# A nanobody on the active-site face of a tapeworm thioredoxin domain

The target is a thioredoxin domain-containing protein from Hymenolepididae, a family of tapeworms. The binder is a nanobody, a single antibody domain that reaches its target mainly through three loops, CDR1, CDR2 and CDR3.

Target sequence: MSVMLLRKVISLASRVPASAPQNAISFSVANFAKRTGIVHVQNYKEFKEICIDNEAPVIADFFASWCKPCAELSRRFDFLMEKYEDKVCLAKVDIDKVDEIISEYEILATPTVIAIKNGKEVSRFTGLKESEVIEKFIKEHTN

Starting nanobody: QVQLVESGGGLVQPGRSLRLSCAASGYSGGFIYLAWYRQAPGKQRELVASIFGGDLASYADSVKGRFTISRDNGKNTVYLQMNSLKPEDTAVYYCNVANGDYWGQGTQVTVSS

Backbone model:
Amino acid sequence: MSVMLLRKVISLASRVPASAPQNAISFSVANFAKRTGIVHVQNYKEFKEICIDNEAPVIADFFASWCKPCAELSRRFDFLMEKYEDKVCLAKVDIDKVDEIISEYEILATPTVIAIKNGKEVSRFTGLKESEVIEKFIKEHTN
Amino acid sequence: QVQLVESGGGLVQPGRSLRLSCAASGYSGGFIYLAWYRQAPGKQRELVASIFGGDLASYADSVKGRFTISRDNGKNTVYLQMNSLKPEDTAVYYCNVANGDYWGQGTQVTVSS
């Protein structure tokens, strides 16, 4: 049996406590309760899991496909996240897919970027910003 | 500063069409909520049409089927296509963005024979 098949069986069996070898893979496996890096949010359930129930700091980038400055902001975030992807979650949230969240957070314009910690909004900005302003925002919310 | 500029108003005969435009400047982004309001002489300002997000439009009953709101995602501009105009459509039309925070100066529409 190949190593790939064995890893898939072990991954499925990780839903059964106590039988998986735990020490060999801890350095590479993402923690389900603490998610960092860039994540695309497709619906409310994912928003709750990634942005609300996440133990890591979250920066939620609310964008729309029809919003030209949103694409530019996303590119600047992607570049900057190379330095912070192990420290903070950047959640990319399409406003046309998450109507109830738009109302709850009173998002009136795109792009809107919200810092979330322990399930609570702690800061926000709207509109396209220079990379220096964006990086300052990331740094302020990675601790 | 956000500035809104309405255009496209004028004097037209009943049954004709006009297309209103509202150009937003001074904001590096897209507004999620855009609306057209109107105010006839001696009346309160009333909502005519709104668009939420990319394509979720809503209309006052008095204009349903005659008016169409739309937006140009590349130009940060909202439009109101007004077909089959009636004398009761005579009003100053106002553009509104960000749910009441920003307003234009208005454009006059007069429908008269």
């Amino acid at each position: 049996m190949s190593v790939m098949l064995l890893r898939k069986v072990i991954s499925l069996a990780s839903r059964v406590p106590a039988s998986a070898p735990q020490n060999a893979i801890s350095f590479s496996v993402a923690n389900f309760a603490k998610r960092t890096g860039i994540v695309h949010v497709q619906n409310y359930k994912e928003f709750k899991e990634i942005c609300i129930d996440n133990e890591a700091p979250v920066i939620a980038d609310f964008f729309a496909s029809w919003c030209k400055p949103c694409a530019e902001l996303s590119r600047r975030f992607d570049f900057l996240m190379e330095k912070y992807e192990d420290k903070v979650c950047l959640a990319k949230v399409d406003i046309d897919k998450v109507d109830e969240i738009i109302s709850e957070y009173e998002i009136l314009a795109t792009p809107t970027v919200i810092a979330i910690k322990n399930g609570k909004e702690v800061s926000r900005f709207t509109g396209l910003k220079e990379s220096e302003v964006i990086e300052k925002f990331i740094k302020e919310h990675t601790n | 500063q956000v500035q809104l500029v309405e255009s496209g108003g004028g004097l037209v005969q009943p049954g004709r069409s006009l297309r209103l435009s509202c150009a937003a400047s001074g904001y590096s982004g897209g507004f999620i909520y855009l609306a057209w309001y109107r105010q006839a002489p001696g009346k309160q300002r009333e909502l005519v049409a709104s668009i939420f997000g990319g394509d979720l439009a809503s209309y006052a009953d008095s204009v349903k089927g005659r008016f169409t709101i739309s937006r140009d995602n590349g130009k940060n501009t909202v439009y109101l296509q007004m077909n089959s105009l009636k004398p009761e459509d005579t009003a100053v039309y106002y553009c509104n963005v960000a749910n009441g925070d920003y307003w234009g100066q208005g454009t006059q529409v007069t429908v008269s024979s």

Residues are numbered sequentially along each chain, so the nanobody numbers do not follow an antibody scheme. Everything below, structures and binding outcomes alike, was computed, and none of it has been measured in a laboratory.

## The surface and the loop that meets it

The target site is built mostly from loops. One holds W66 and C67, part of the WCxxC motif typical of thioredoxins. Others supply I95, the stretch from I107 to P111, and the pair G127 and L128. P69 and I102 lie in helices, and T126 in a strand. Much of this surface is greasy, but its exposed backbone also offers hydrogen-bonding partners.

In the starting model, CDR1 does most of the work. Binder I32 sits among the target's I95, I107, L108, A109 and T110, and its backbone pairs with that of L108. Binder G30 makes backbone hydrogen bonds to T110, and S28 bonds to the backbone of L128. Binder Y27 rests against A109 and G127, while its side chain bonds to the backbone of T110. From CDR2, F52 covers I102. Framework residues R71 and N73 lie against W66. This starting nanobody is the first reference.

## The centre and edges of CDR1

The first design combined the edits F31Y and I32E, both in CDR1. The predicted effect was strongly negative, and the reference stayed as it was. Binder F31 had only grazed W66, L108 and A109, whereas I32 was in the thick of the hydrophobic contacts. With both edits in place, the complex could not be modelled with confidence, so there are no new contacts to read. A likely reason is that glutamate brings a negative charge into a greasy setting, though the pair was not separated.

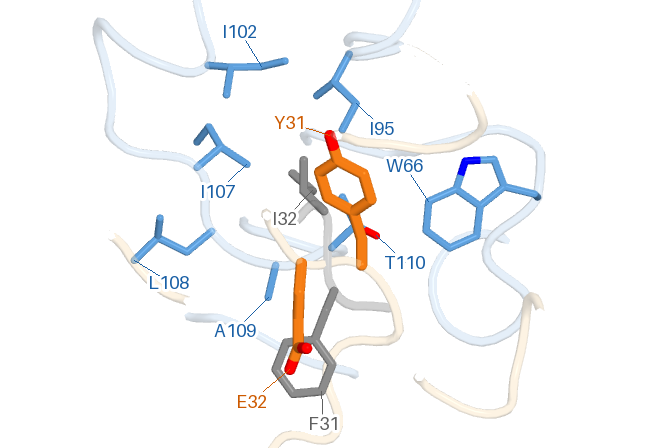
Binder edits I32E and F31Y, shown with the old side chains in gray, the new ones in orange and target residues including I95, I107 and L108 in blue. Throughout, dashed lines are the polar contacts of just the one model drawn; the discussion ignores those that don't recur across predictions.

The next design joined S28D in CDR1 with G54K in CDR2. Predicted affinity rose plainly, and both edits were carried forward. Binder S28 had bonded to the L128 backbone through both its side chain and its own backbone. D28 kept the backbone pairing, gave up the side-chain bond, and gained contact with the target's P69 and L128. At position 54, glycine had little to offer, while the lysine side chain lay along W66. The extra side-chain contact may have helped, but the two edits share the credit.

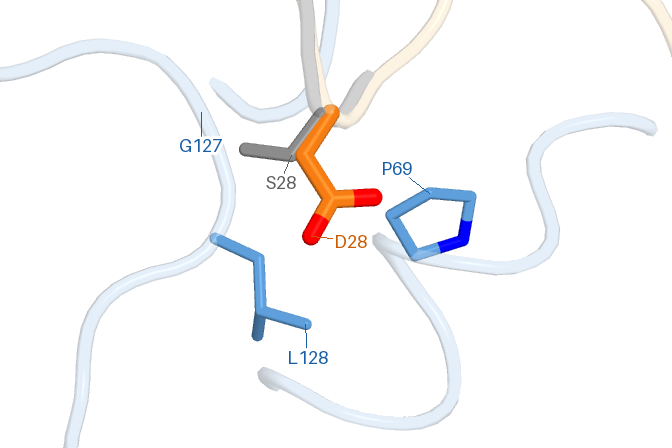
Binder edit S28D beside the target's P69, G127 and L128.

G29H and Y33F, two more CDR1 edits, were then tried on the new reference. The modelled interface deteriorated severely, and neither edit was kept. Binder G29 had lightly touched C67, P69, T110 and P111, and Y33 had brushed L108. After the edits no reliable placement was found. One possible reason is that histidine is far bulkier than glycine, but Y33F changed at the same time, so the cause remains open.

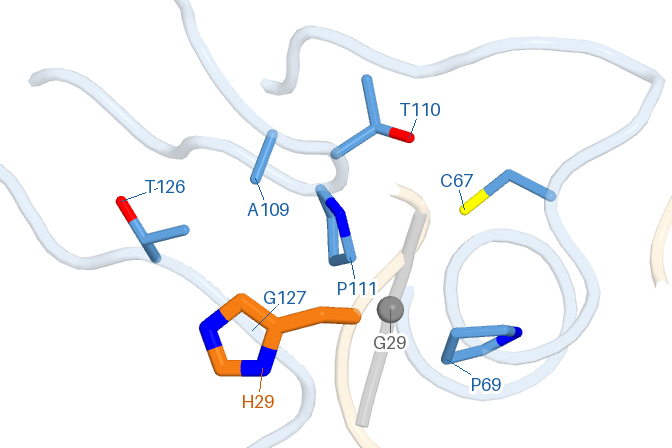
Binder edit G29H, with C67, P69, T110 and P111 among the target residues drawn.

## Glycine 29, tyrosine 27 and their neighbours

The following design made a single edit, G29F. Predicted affinity fell plainly, and the reference was unchanged. The new phenylalanine did find partners, lying against the target's A109 and T126, and binder A98 in CDR3 gained contact with L108. In exchange, Y27 lost its contact with A109 and its side-chain hydrogen bond to the T110 backbone. The bulk of F29 probably displaced Y27, costing more than the new contacts returned.

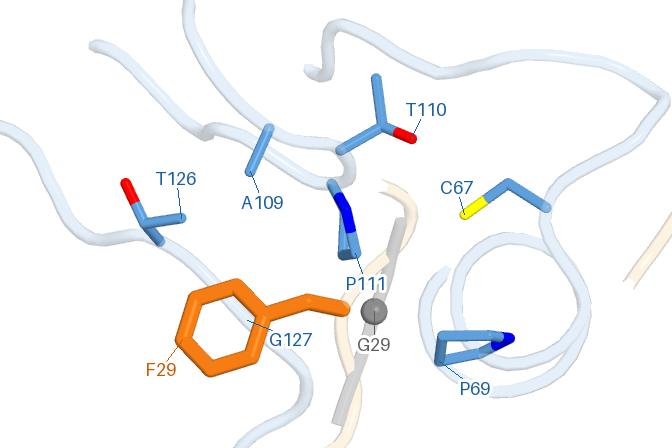
Binder edit G29F near the target's A109, T110 and T126.

Three CDR1 edits came next: Y27L, G29N and I32L. The predicted effect was strongly negative, so none was adopted. In the reference, Y27 supplied contacts with A109 and G127 plus the bond to T110, G29 sat close to several loop residues, and I32 filled the central hydrophobic area. The edited complex had no trustworthy placement. The contacts cannot say which edit, or which combination, was responsible.

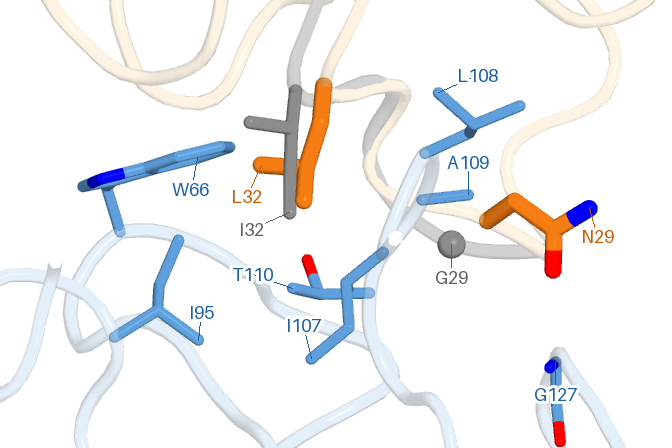
Binder edits I32L and G29N, with the target's I95, L108 and T110 among the residues drawn.

Another triple followed, with Y27F and I32G in CDR1 and F52L in CDR2. Again the modelled interface deteriorated severely, and the reference held. Y27F removes the hydroxyl group of a residue that had bonded to T110, I32G removes the whole central side chain, and F52L replaces the aromatic ring that covered I102. No confident complex emerged. Loss of hydrophobic side chain at position 32 is a plausible contributor, but the design does not isolate it.

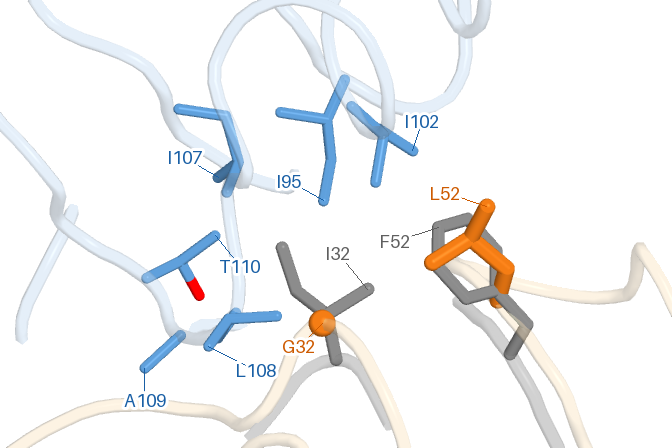
Binder edits I32G and F52L, with I95, I102 and L108 among the target residues drawn.

I32L was then tested alone. Predicted affinity was essentially unchanged, and the edit was not carried forward. Leucine kept every listed contact of isoleucine, including the backbone pairing with L108, and added one with the target's W66. Binder A98 also moved into contact with L108. Since the two side chains are similar in size and equally greasy, near-equivalence is unsurprising.

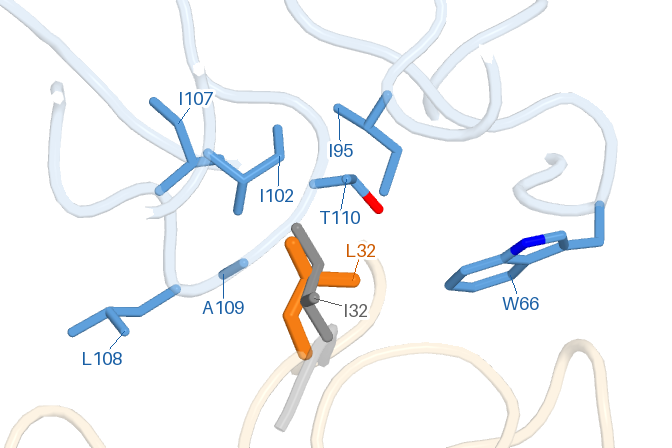
Binder edit I32L among the target's W66, I95, I107, L108, A109 and T110.

The next design paired Y27R in CDR1 with A98I in CDR3. The predicted effect was strongly negative, and the reference stayed put. Arginine replaced a tyrosine that had touched A109 and G127 and bonded to T110, while isoleucine enlarged a residue that had only skimmed L108. The complex lost its confident placement. Placing a positive charge at Y27's mostly uncharged site may have hurt, though the larger residue at 98 could equally be involved.

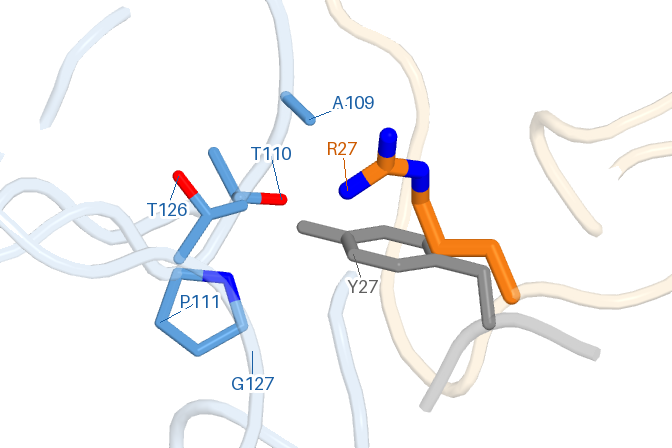
Binder edit Y27R near the target's A109, T110 and G127.

## Position 30 in the middle of the loop

At position 30, the edit G30I was made by itself. Predicted affinity rose by a large margin, and I30 joined the reference. The original glycine had no side chain to contribute and interacted with T110 only through its backbone. Isoleucine kept the backbone-to-backbone pairing with T110, though one additional backbone bond was no longer seen, and its side chain settled against the target's W66 and C67. Nearby, Y27 gained a side-chain bond to the backbone of G127, and binder N99 in CDR3 came into contact with A109. The most likely gain is the new hydrophobic contact with W66 and C67.

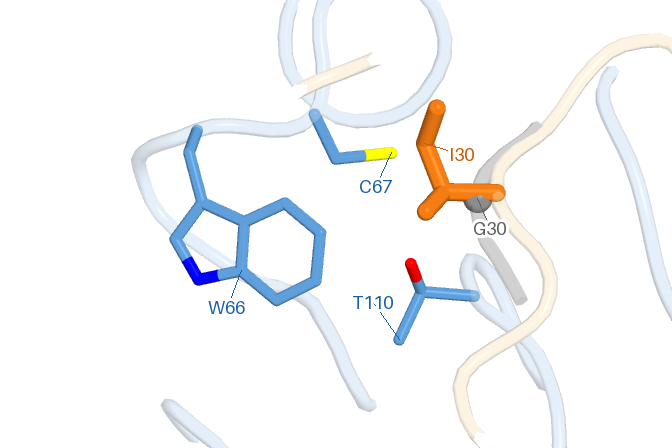
Binder edit G30I against the target's W66, C67 and T110.

## Leucines and their alternatives along CDR1

A triple then put leucine at three CDR1 positions: Y27L, I32L and Y33L. The modelled interface improved plainly, and all three edits were carried forward. The change was not a simple gain in contacts. L27 kept a contact with T126 but lost those with A109 and G127, along with the side-chain hydrogen bonds to T110 and G127. L32 held the central contacts and added W66, while L33 took up a fuller contact with L108 than Y33 had. Binder N99 lost its contacts with L108 and A109. Better hydrophobic contact at L108 may have outweighed the lost bonds, but the credit belongs to the trio.

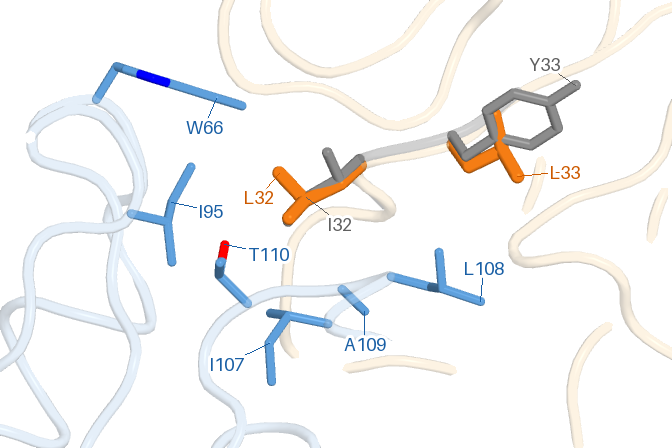
Binder edits I32L and Y33L beside target residues including W66, I107 and L108.

D28T revisited the edge of CDR1 as a single edit. Predicted affinity fell plainly, and D28 was retained. On contacts alone this is puzzling: threonine kept the backbone pairing with L128 and the contact with its side chain, and even added a side-chain bond to the L128 backbone. Threonine lacks aspartate's negative charge, which might matter with the target's K129 next in sequence, but the listed contacts do not show such an interaction.

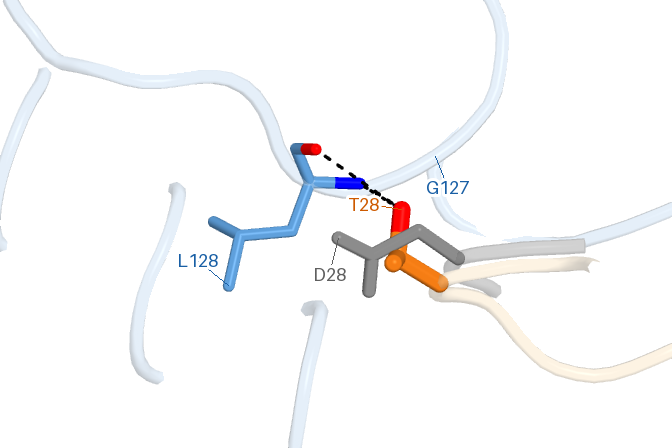
Binder edit D28T beside the target's G127 and L128, with the old binder laid onto the new placement.

Next came I30Y, L32M and L33K together. The predicted effect was negative, and the reference did not change. Y30 kept I30's contacts and added P69. M32 lost contact with W66 and T110, however, and K33 only brushed L108, where L33 had rested firmly. Binder N99 regained a contact with L108. Swapping a greasy leucine for charged lysine beside L108 is a reasonable suspect, but the three edits were not separated.

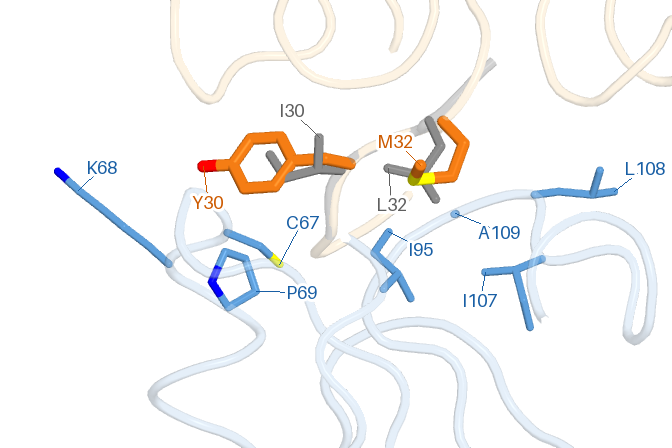
Binder edits L32M and I30Y, with C67, P69, I95 and L108 among the target residues drawn.

L32V tested the central position alone. The modelled interface deteriorated plainly, and L32 stayed. Valine kept the backbone pairing with L108 and contacts with I95, L108 and A109, but lost those with W66, I107 and T110. Binder I30 gained a contact with P69. Valine is smaller than leucine, and its shorter reach probably explains the loss.

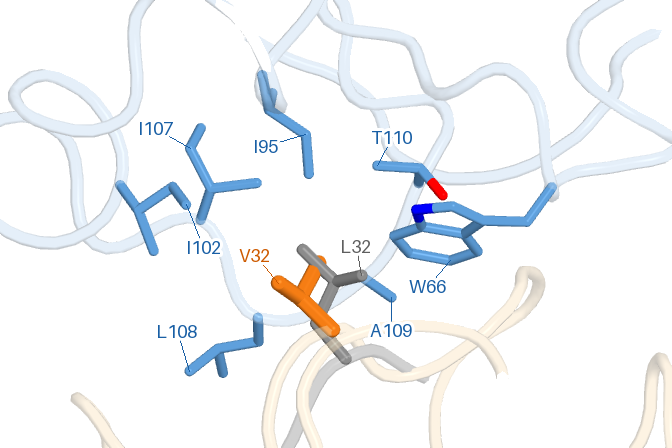
Binder edit L32V among the target's W66, I95, I107, L108 and T110.

Another CDR1 triple combined G29A, I30Y and F31Y. Predicted affinity fell sharply, and none of the edits was kept. They replaced a glycine close to P69, T110 and P111, the isoleucine resting against W66 and C67, and a phenylalanine that lightly touched L108 and A109. No dependable placement was recovered. With all three changed at once, the contacts cannot identify the cause.

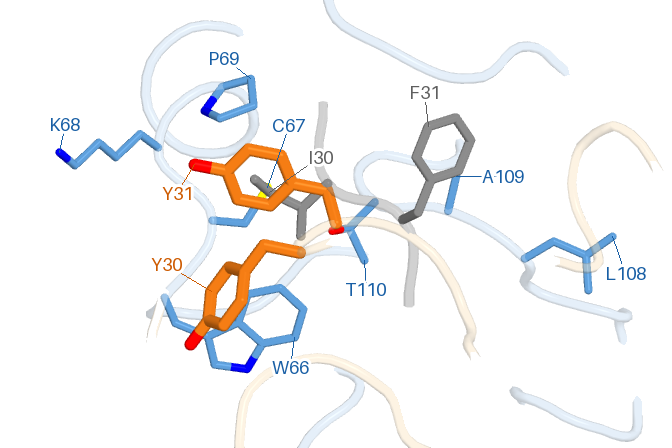
Binder edits F31Y and I30Y, with W66, C67, L108 and A109 among the target residues drawn.

## The rim: positions 28, 31, 53 and 54

The next design combined D28E and F31W in CDR1 with K54Y in CDR2. Predicted affinity was about level with the reference, which was kept. The nanobody settled in a somewhat different position. E28 lost the pairing with L128 but formed a salt bridge with the target's K129 and touched T126. W31 made fuller contact with L108 and A109, and Y54 still covered W66. Against that, L27 lost T126, and L32 lost A109 and T110. Gains and losses may simply have balanced.

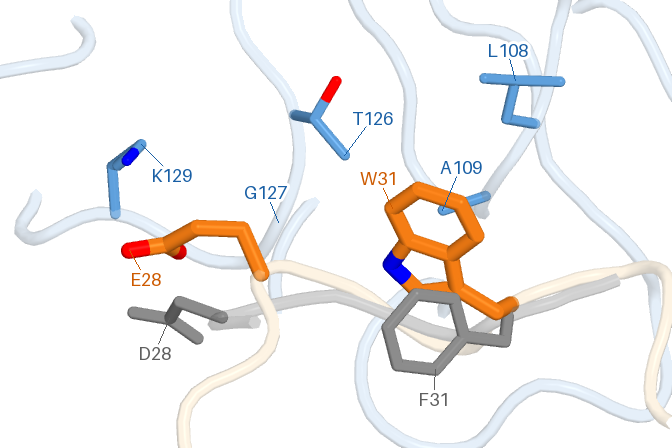
Binder edits D28E and F31W near the target's L108, A109 and K129, with the old binder laid onto the new placement.

G29F then returned alongside G53L in CDR2. The predicted effect was strongly negative, and the reference was unchanged. Binder G29 had lain close to P69, T110 and P111, and G53 had lightly touched W66. The model offered no confident arrangement for the edited pair. Bulk at position 29 is a plausible problem, given the earlier fall with G29F alone, but this design does not separate the two.

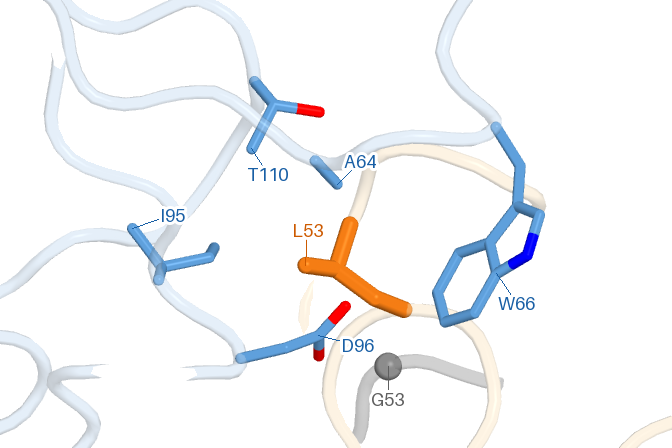
Binder edit G53L, with W66, I95 and D96 among the target residues drawn.

G53L was also tried alone. Predicted affinity barely changed, and the edit was not adopted. The nanobody shifted, leaving L53 in only light contact with W66, I95, D96 and I102. Elsewhere, binder L33 reached the target's L6 and V9, and F52 reached I10. These extra contacts brought no clear predicted benefit, and the contacts do not explain why.

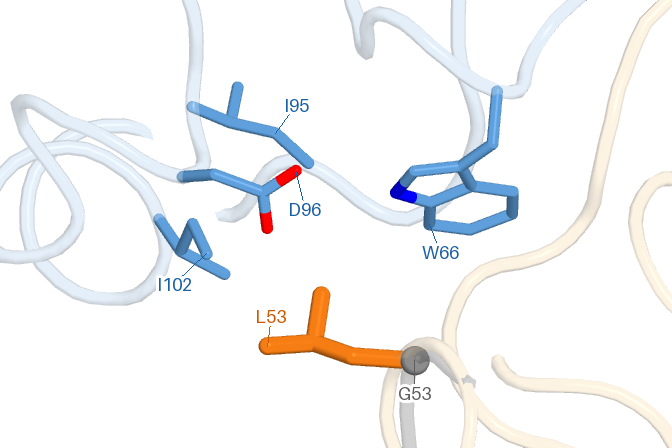
Binder edit G53L near the target's W66, I95, D96 and I102, with the old binder laid onto the new placement.

The best design overall is therefore the reference that took in Y27L, I32L and Y33L, on top of S28D, G54K and G30I. Its predicted affinity is far higher than that of the starting nanobody, and its modelled placement is confident.

Final nanobody: QVQLVESGGGLVQPGRSLRLSCAASGLDGIFLLLAWYRQAPGKQRELVASIFGKDLASYADSVKGRFTISRDNGKNTVYLQMNSLKPEDTAVYYCNVANGDYWGQGTQVTVSS

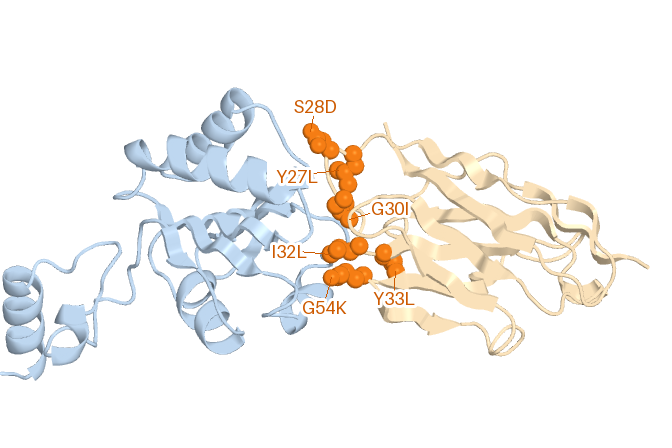
The whole final complex, with the target in pale blue, the nanobody in pale orange and the side chains that differ from the start as orange spheres.

## What this target wants from a binder

The predictions favor a greasy CDR1 that also keeps its backbone hydrogen bonds. Position 32 is the centre. It needs an aliphatic side chain long enough to span W66, I95 and the stretch from I107 to T110. Leucine and isoleucine were nearly equal when compared directly, while valine fell short. Glutamate, glycine and methionine appeared only in combinations that lost.

Position 30 gives the clearest single lesson: isoleucine against W66 and C67 was far better than glycine. Tyrosine there appeared in two losing combinations, so its own effect is unknown. At position 33, leucine suits L108, although its benefit was seen only as part of the leucine trio. The same caution applies to leucine at 27, which came with fewer contacts than tyrosine.

Position 29 is best left as glycine. Phenylalanine lowered predicted affinity on its own, and histidine, asparagine and alanine all appeared in failed combinations. At position 28, aspartate was favored over threonine, and its advantage over serine came together with G54K. Glutamate was tolerated there within a mixed design.

Around the rim, a side chain at 54 that can cover W66 looks useful: lysine arrived with a gain, and tyrosine was tolerated in combination. Position 53 accepted leucine without clear benefit. F52, covering I102, and the small A98, near L108, are sensible to keep, since their replacements were tried only in designs that failed. Above all, the predictions advise against charge or lost bulk at the centre of CDR1, and against added bulk at glycine 29.